Substitution variants of a nanobody designed against a DUF2917 domain-containing protein

The starting design was a 117-residue nanobody (VHH), modelled with its CDR2 lying along a strand of the target, a DUF2917 domain-containing protein from Alcaligenaceae. All structures and binding effects described here were computed predictions, and none was measured experimentally.

Target sequence: MSFRLAGRSTMLLRRASGLRIVCHVGTLWVSEYRQPDDSVLHAGEAITVGSDRDVVLSGLPDAQVALIQVAGAP

Starting design: QLQLVESGGGLVQAGGSMRLSCAASGSISNYVMGWHRQAPGKQRELVAAIVGRAEIYDDSVKGRFTISRDNTKNTVYLQMNSLKVEDTAVYYCARHRFNGGRDYYYWGQGTQVTVSS

This is the structural model for those sequences.
Amino acid sequence: MSFRLAGRSTMLLRRASGLRIVCHVGTLWVSEYRQPDDSVLHAGEAITVGSDRDVVLSGLPDAQVALIQVAGAP
Amino acid sequence: QLQLVESGGGLVQAGGSMRLSCAASGSISNYVMGWHRQAPGKQRELVAAIVGRAEIYDDSVKGRFTISRDNTKNTVYLQMNSLKVEDTAVYYCARHRFNGGRDYYYWGQGTQVTVSS
């Protein structure tokens, strides 16, 4: 799943533990609820969500984002 | 030849609720399922998606819309509450797969949602 974040647009992720977030283009700001440090992803960088806490994604100012379900768990 | 069939759209007053359903002719278990919408003169935009247990929402619908799925019925739902006139659009169900660096979508035919003030 990929999508663009521009301007004031944000996306809310819920129950996303294990989901991989990839920044393809631009700069992505990643904020986890009750996590004191935010993550900033530049183009080509990725993070895996470590908990089921809510996550907000936004561009700085714009980003192209991919969400990838990590294979292999069951 | 996957088929996605949306249902549940129609006319509703602002502040009202509506539930959309998307029946798939094949398994949805290992796919990203989503709802997109397209208002007249605008590009199709992501509204909500479900990836494993994860739920993804556009900011404009968070707290009002809830995506869910029933993998045993190959069906995806969108519960829409506190509807606004700006939610008026054709709503499309999508099955998404990322493979080889590319996004692949299967689209339904769409269902019209019209919110009147």

Residues were numbered sequentially along each chain rather than by an antibody scheme. Binder E55, Y57 and D59 formed backbone hydrogen bonds with target R14, L12 and T10, respectively. Beside this pairing, binder I56 rested on a hydrophobic patch of target M11, L13 and L67, binder A54 lay against target A16, and binder R53 formed a salt bridge with target D52 while sitting near the like-charged target R15. The target's first residue, M1, was contacted by binder V32, L46, A49 and H96. In CDR3, binder D103 made a hydrogen bond to target S2.

Each variant was compared with the best design so far, termed the template, which was initially the starting design.

F98Y, in CDR3, made predicted binding much stronger. The phenylalanine had made no consistent contact with the target, whereas the tyrosine lay against target M1, S2, A66 and I68 and formed a hydrogen bond to target H24. Binder V51 also gained contact with target M1, and binder D103 engaged target S2 more fully. Since tyrosine adds only a hydroxyl, the new hydrogen bond probably held the ring where it could pack. This variant became the template.

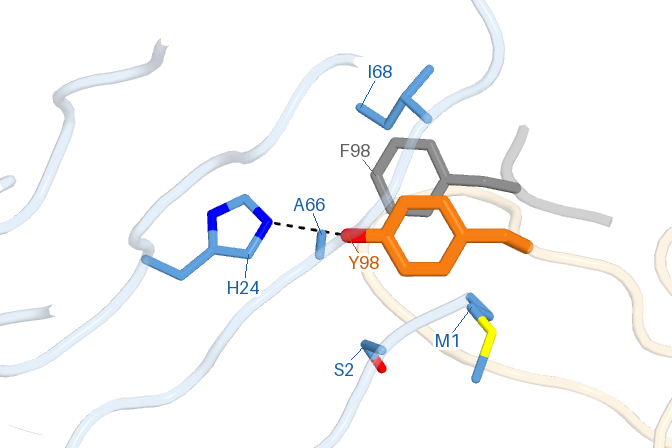
F98Y beside target M1, S2, H24, A66 and I68, with the old side chain in gray, the new one in orange and target residues in blue. Each close-up shows one of several predicted models, with close polar atoms joined by dashes; the text goes by what most predictions agree on, which may be fewer bonds.

The D103A variant, also in CDR3, was predicted to be strongly detrimental. The aspartate had contacted target M1 and S2, hydrogen-bonding to both the backbone and side chain of S2, while alanine only grazed that serine. Binder Y98 also lost its hydrogen bond to target H24 and its contact with A66, suggesting that the two CDR3 positions supported each other. The template was retained.

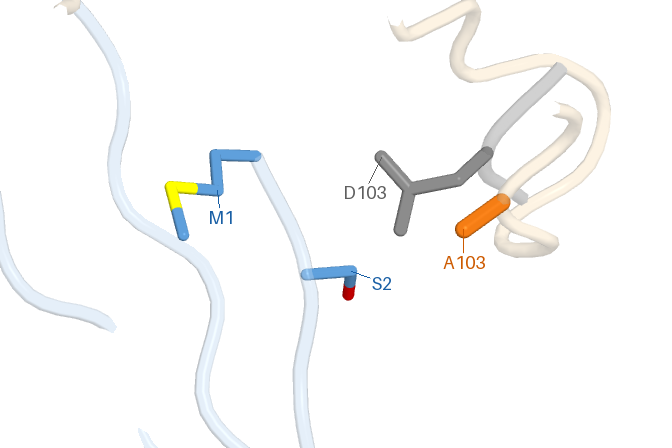
D103A with target M1 and S2.

Swapping in D103T left the nanobody a weaker predicted binder. Threonine preserved the hydrogen bonds to target S2 but did not pack against target M1, which also lost contact with binder L46. Hydrogen bonding to the serine was apparently not enough, and the shape or negative charge of aspartate may have mattered as well. The substitution was not kept.

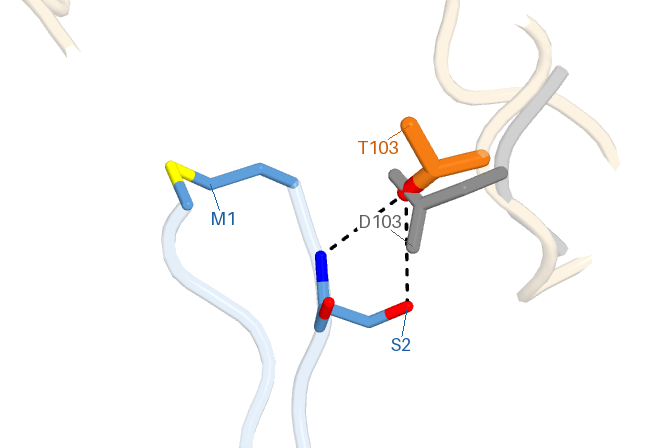
D103T beside target M1 and S2.

Introducing D103Y brought a large decline in computed binding. Tyrosine still touched target M1 and S2, but exchanged the hydrogen bonds to S2 for one to the M1 backbone. Meanwhile, binder Y98 lost its packing against both residues and its hydrogen bond to target H24. A second ring here probably competed with Y98 for the same surface, and the template kept its aspartate.

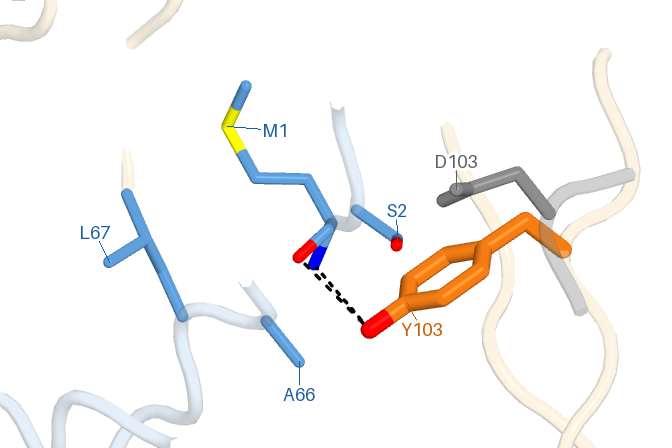
D103Y with target M1, S2, A66 and L67.

The modelled complex suggested that A54G, in CDR2, greatly loosened binding relative to the template. The alanine had rested against A16 in a target loop, whereas glycine only skimmed target R14, R15 and A16. Binder R53 no longer lay near the like-charged target R15, but any relief was insufficient. Removing the methyl group likely cost a close fit and may have made CDR2 more flexible. Alanine was retained.

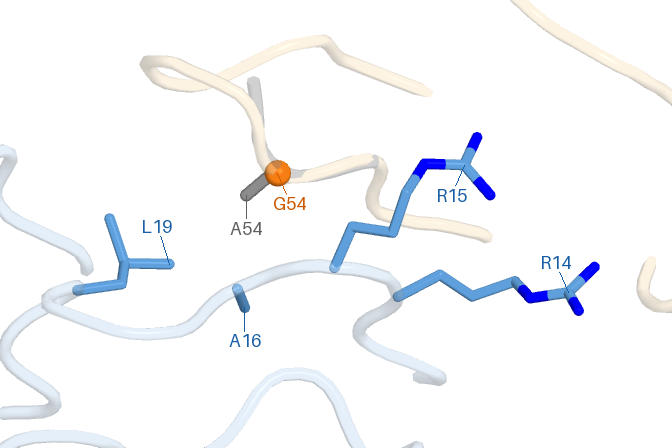
A54G near target R14, R15, A16 and L19.

V32A, in CDR1, made predicted binding stronger. Valine had packed against target M1, which the smaller alanine scarcely reached, while binder L46 gained contact with target F3. Trimming the side chain may have let neighbouring residues settle better around the target's first strand, although the contacts at position 32 did not themselves explain the gain. The template now carried V32A/F98Y.

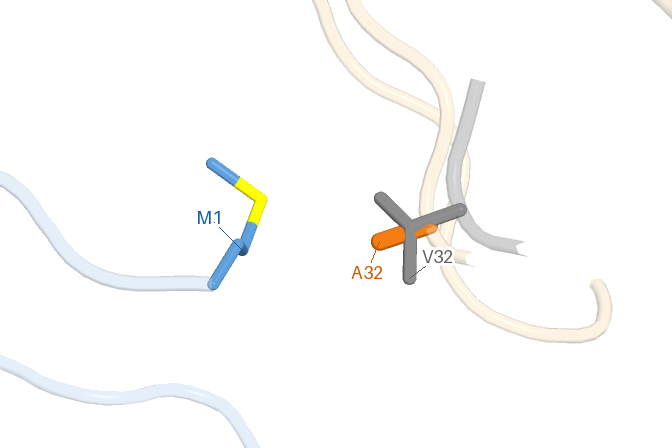
V32A next to target M1.

For the D103S variant, the computed verdict was detrimental. Serine made a hydrogen bond to target S2, but lacked the aspartate's bond to the S2 backbone and its packing against M1 and S2. Binder H96 and Y105 gained hydrogen bonds to the target backbone, while binder V51 and Y98 lost contact with target M1. The new polar contacts seemingly did not repay the lost packing, and the variant was set aside.

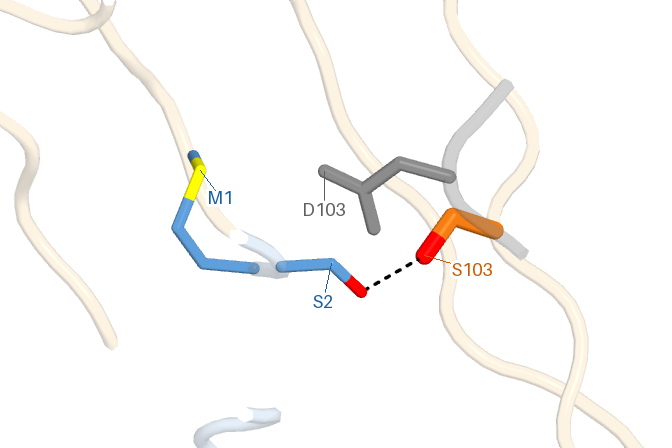
D103S alongside target M1 and S2.

Swapping in G52H, in CDR2, left the nanobody about as good a binder in the prediction. Histidine rested against target Q69, which glycine had hardly touched. Contact with this polar loop residue may have been worth little, or may have been offset by the loss of glycine's backbone freedom. The template was unchanged.

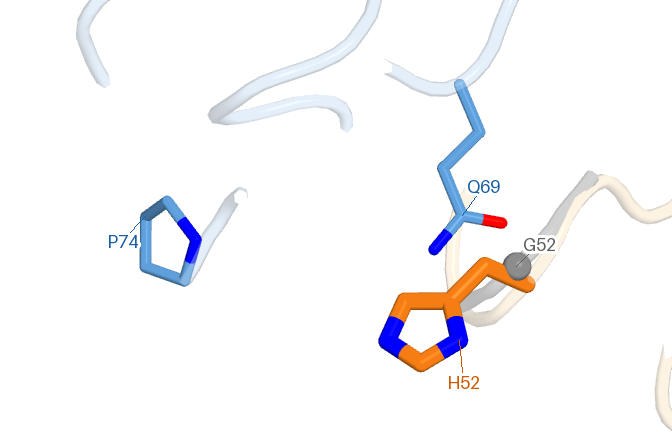
G52H with target Q69 and P74.

Introducing D103W produced a steep fall in predicted binding. Tryptophan covered target M1, S2, A66 and I68 but gave up the hydrogen bond to the S2 backbone. At the same time, binder Y98 lost contact with target M1, S2 and A66. The indole's broad footprint thus appeared to come largely at the tyrosine's expense, and the substitution was not carried forward.

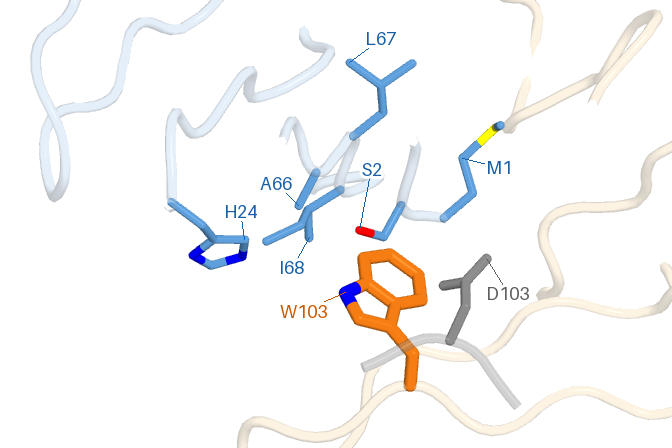
D103W among target M1, S2, H24, A66, L67 and I68.

In the modelled complex, D103F loosened binding considerably compared with the template. Phenylalanine lay against target M1, S2 and A66, the same residues with which binder Y98 lost contact. The aspartate's hydrogen bond to the target S2 backbone also disappeared, although binder Y105 gained one there. This again pointed to competition between rings, and D103 stayed.

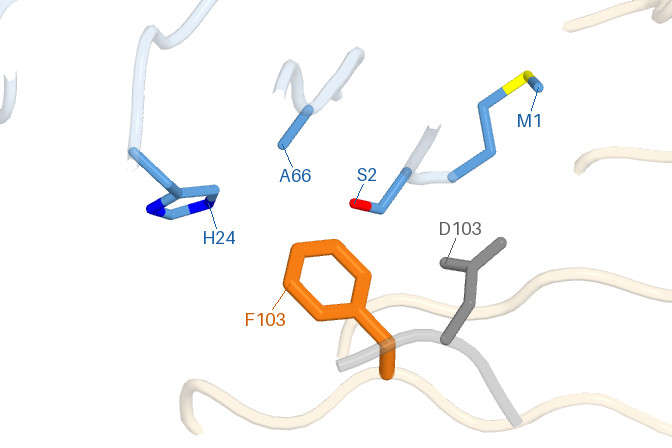
D103F with target M1, S2, H24 and A66.

A54W made predicted binding much weaker. Whereas alanine had fitted against target A16, the tryptophan variant could not be placed reliably on the target, so its contacts could not be interpreted. The indole was plausibly too large for the space beside the target loop. The template was retained.

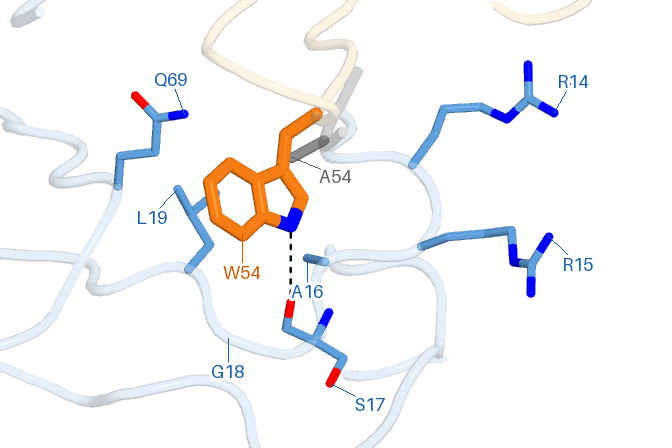
A54W with target residues R14 through L19 and Q69.

The I56L variant, in CDR2, was computed to be beneficial. Leucine kept the isoleucine's contacts with target M11, L13 and L67 and additionally reached M1 and F3. Binder A32 also came to rest against target M1. Isoleucine and leucine are isomers, so the gain was probably one of shape, with a branch farther from the backbone filling the hydrophobic patch more completely. The template became V32A/I56L/F98Y.

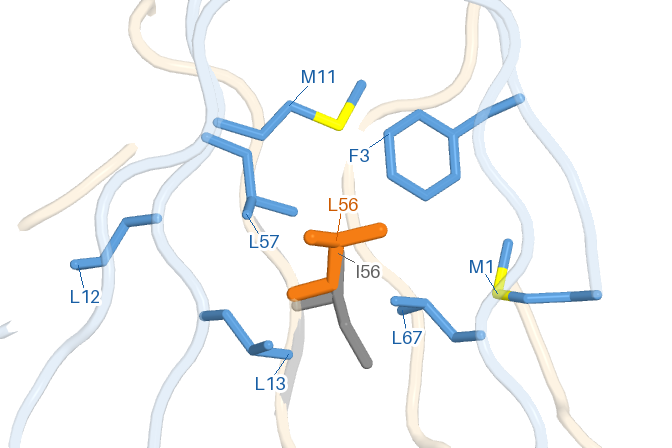
I56L among target M1, F3, M11, L13 and L67.

Swapping D103W into this updated template left a far weaker predicted binder. Tryptophan contacted target M1 and S2 without the aspartate's hydrogen bond to the S2 backbone. Binder Y98 lost its packing against those residues and its hydrogen bond to target H24. New hydrogen bonds from binder G52 to target Q69 and from binder Y105 to target S2 did not compensate. Better packing in CDR2 evidently did not make a bulky residue acceptable here, and the variant was dropped.

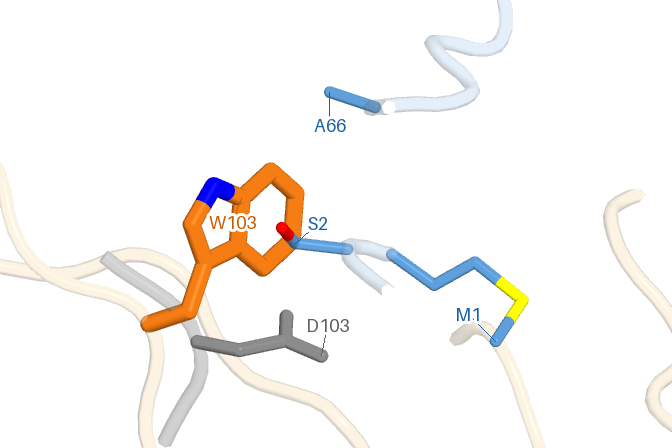
D103W beside target M1, S2 and A66.

Introducing L56F led to a large decline in modelled binding. Leucine had spanned target M1, F3, M11, L13 and L67, but no dependable arrangement of the complex emerged with phenylalanine. With no contacts to examine, the cause remained uncertain, though a rigid ring may have overfilled the space beside the paired backbones. Leucine was kept.

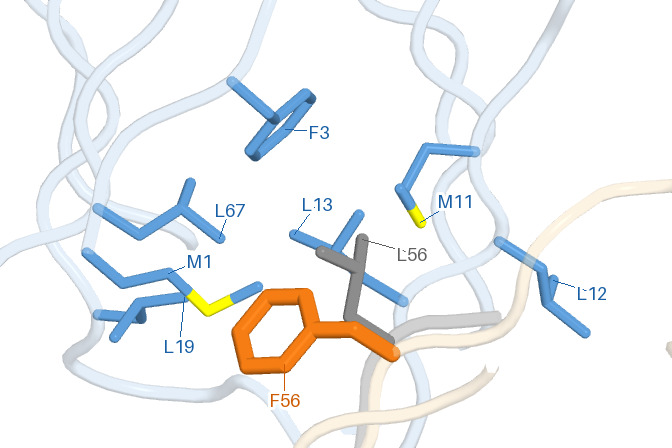
L56F with target M1, F3, M11, L13, L19 and L67.

The model suggested that Y57F, in CDR2, did not appreciably change binding relative to the template. Both residues formed a backbone hydrogen bond with target L12 and lay against target R14. Neither interaction appeared to need the hydroxyl, in contrast to the situation at binder position 98. The template kept Y57.

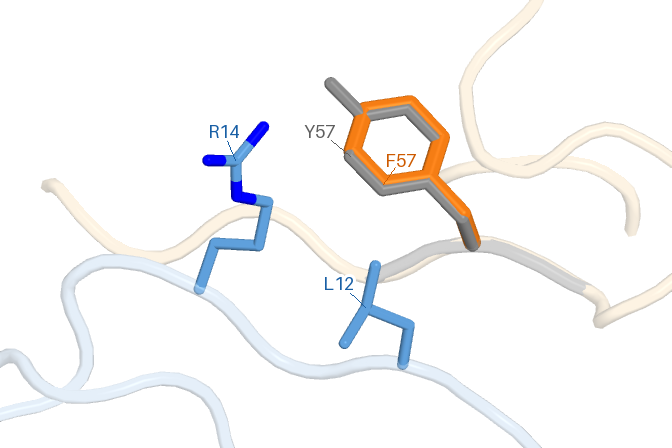
Y57F next to target L12 and R14.

L56V made computed binding weaker. Valine still touched target L13 and L67 but fell short of M1, F3 and M11. Being hydrophobic was apparently insufficient when the side chain lacked the length to span the patch. The substitution was not adopted.

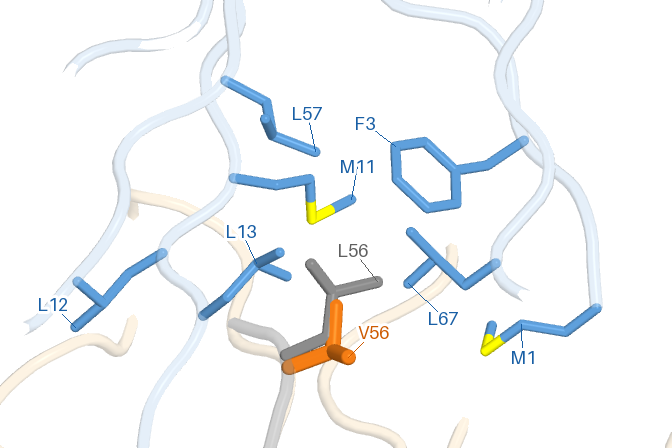
L56V among target M1, F3, M11, L13 and L67.

The predicted verdict on the Y98H variant was detrimental. Tyrosine had packed against target M1, S2, H24, A66 and I68 and hydrogen-bonded to H24, whereas histidine held no persistent contact. Binder D103 gained a hydrogen bond to target S2 without making up the difference. Although histidine is both aromatic and polar, it was probably too short to place a polar group where the tyrosine hydroxyl had been. Y98 was retained.

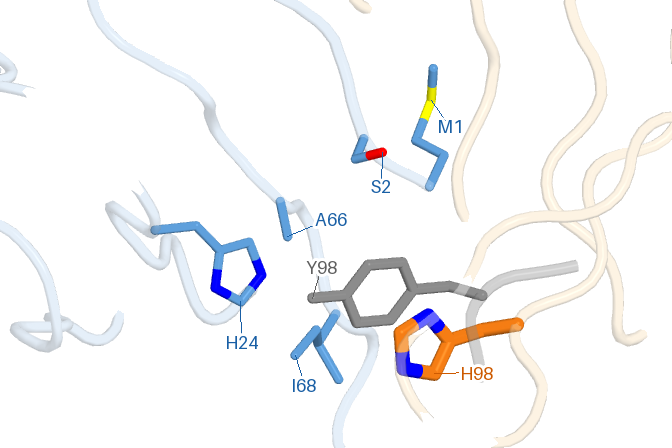
Y98H with target M1, S2, H24, A66 and I68.

Swapping in A54V left the nanobody a much weaker binder in the model. Valine kept the contact with target A16 and added L19, but the salt bridge between binder E55 and target R15 was lost. Even this modest increase in bulk may have shifted CDR2 against the target loop. The template was unchanged.

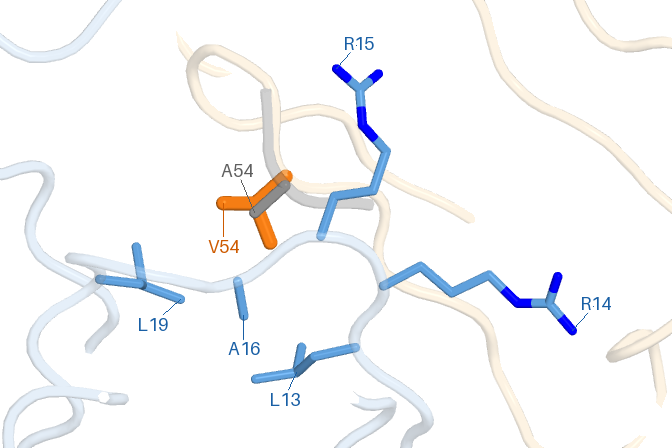
A54V near target L13, R14, R15, A16 and L19.

The best design overall was V32A/I56L/F98Y. It was predicted to bind far better than the starting design, and its interface was modelled with confidence.

Final design: QLQLVESGGGLVQAGGSMRLSCAASGSISNYAMGWHRQAPGKQRELVAAIVGRAELYDDSVKGRFTISRDNTKNTVYLQMNSLKVEDTAVYYCARHRYNGGRDYYYWGQGTQVTVSS

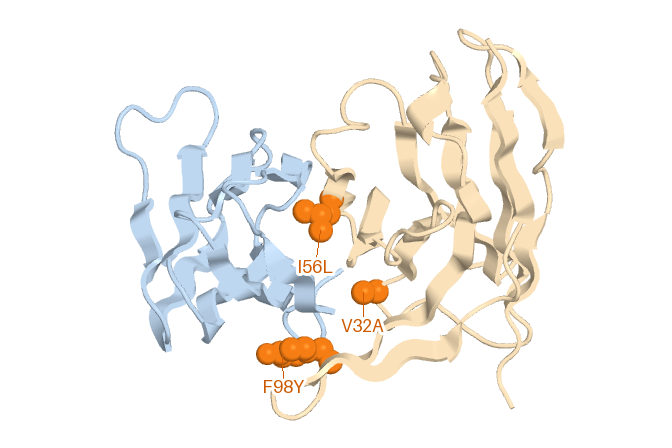
The whole final complex, with the target in pale blue, the binder in pale orange and the V32A/I56L/F98Y side chains as orange spheres.

Taken together, the predictions favored a binder that paired its backbone with target T10, L12 and R14 through positions 59, 57 and 55, and surrounded target M1 with closely fitting side chains. At binder position 56, they favored leucine to span target M1, F3, M11, L13 and L67, over the β-branched isoleucine and valine or the larger phenylalanine. At position 98, they favored tyrosine over phenylalanine or histidine, since only tyrosine combined steady packing with a hydrogen bond to target H24. At position 103, aspartate against target M1 and S2 outperformed every replacement tried: small hydroxyl residues were worse, and alanine and aromatic residues were far worse.

Alanine was preferred to valine at binder position 32, and to both smaller and larger residues at position 54, facing target A16. Histidine at binder position 52 and phenylalanine at 57 were tolerated without benefit. The predictions argued chiefly against changing the size of residue 54, overfilling position 56, and either stripping position 103 of its polar group or giving it a ring that competed with binder Y98.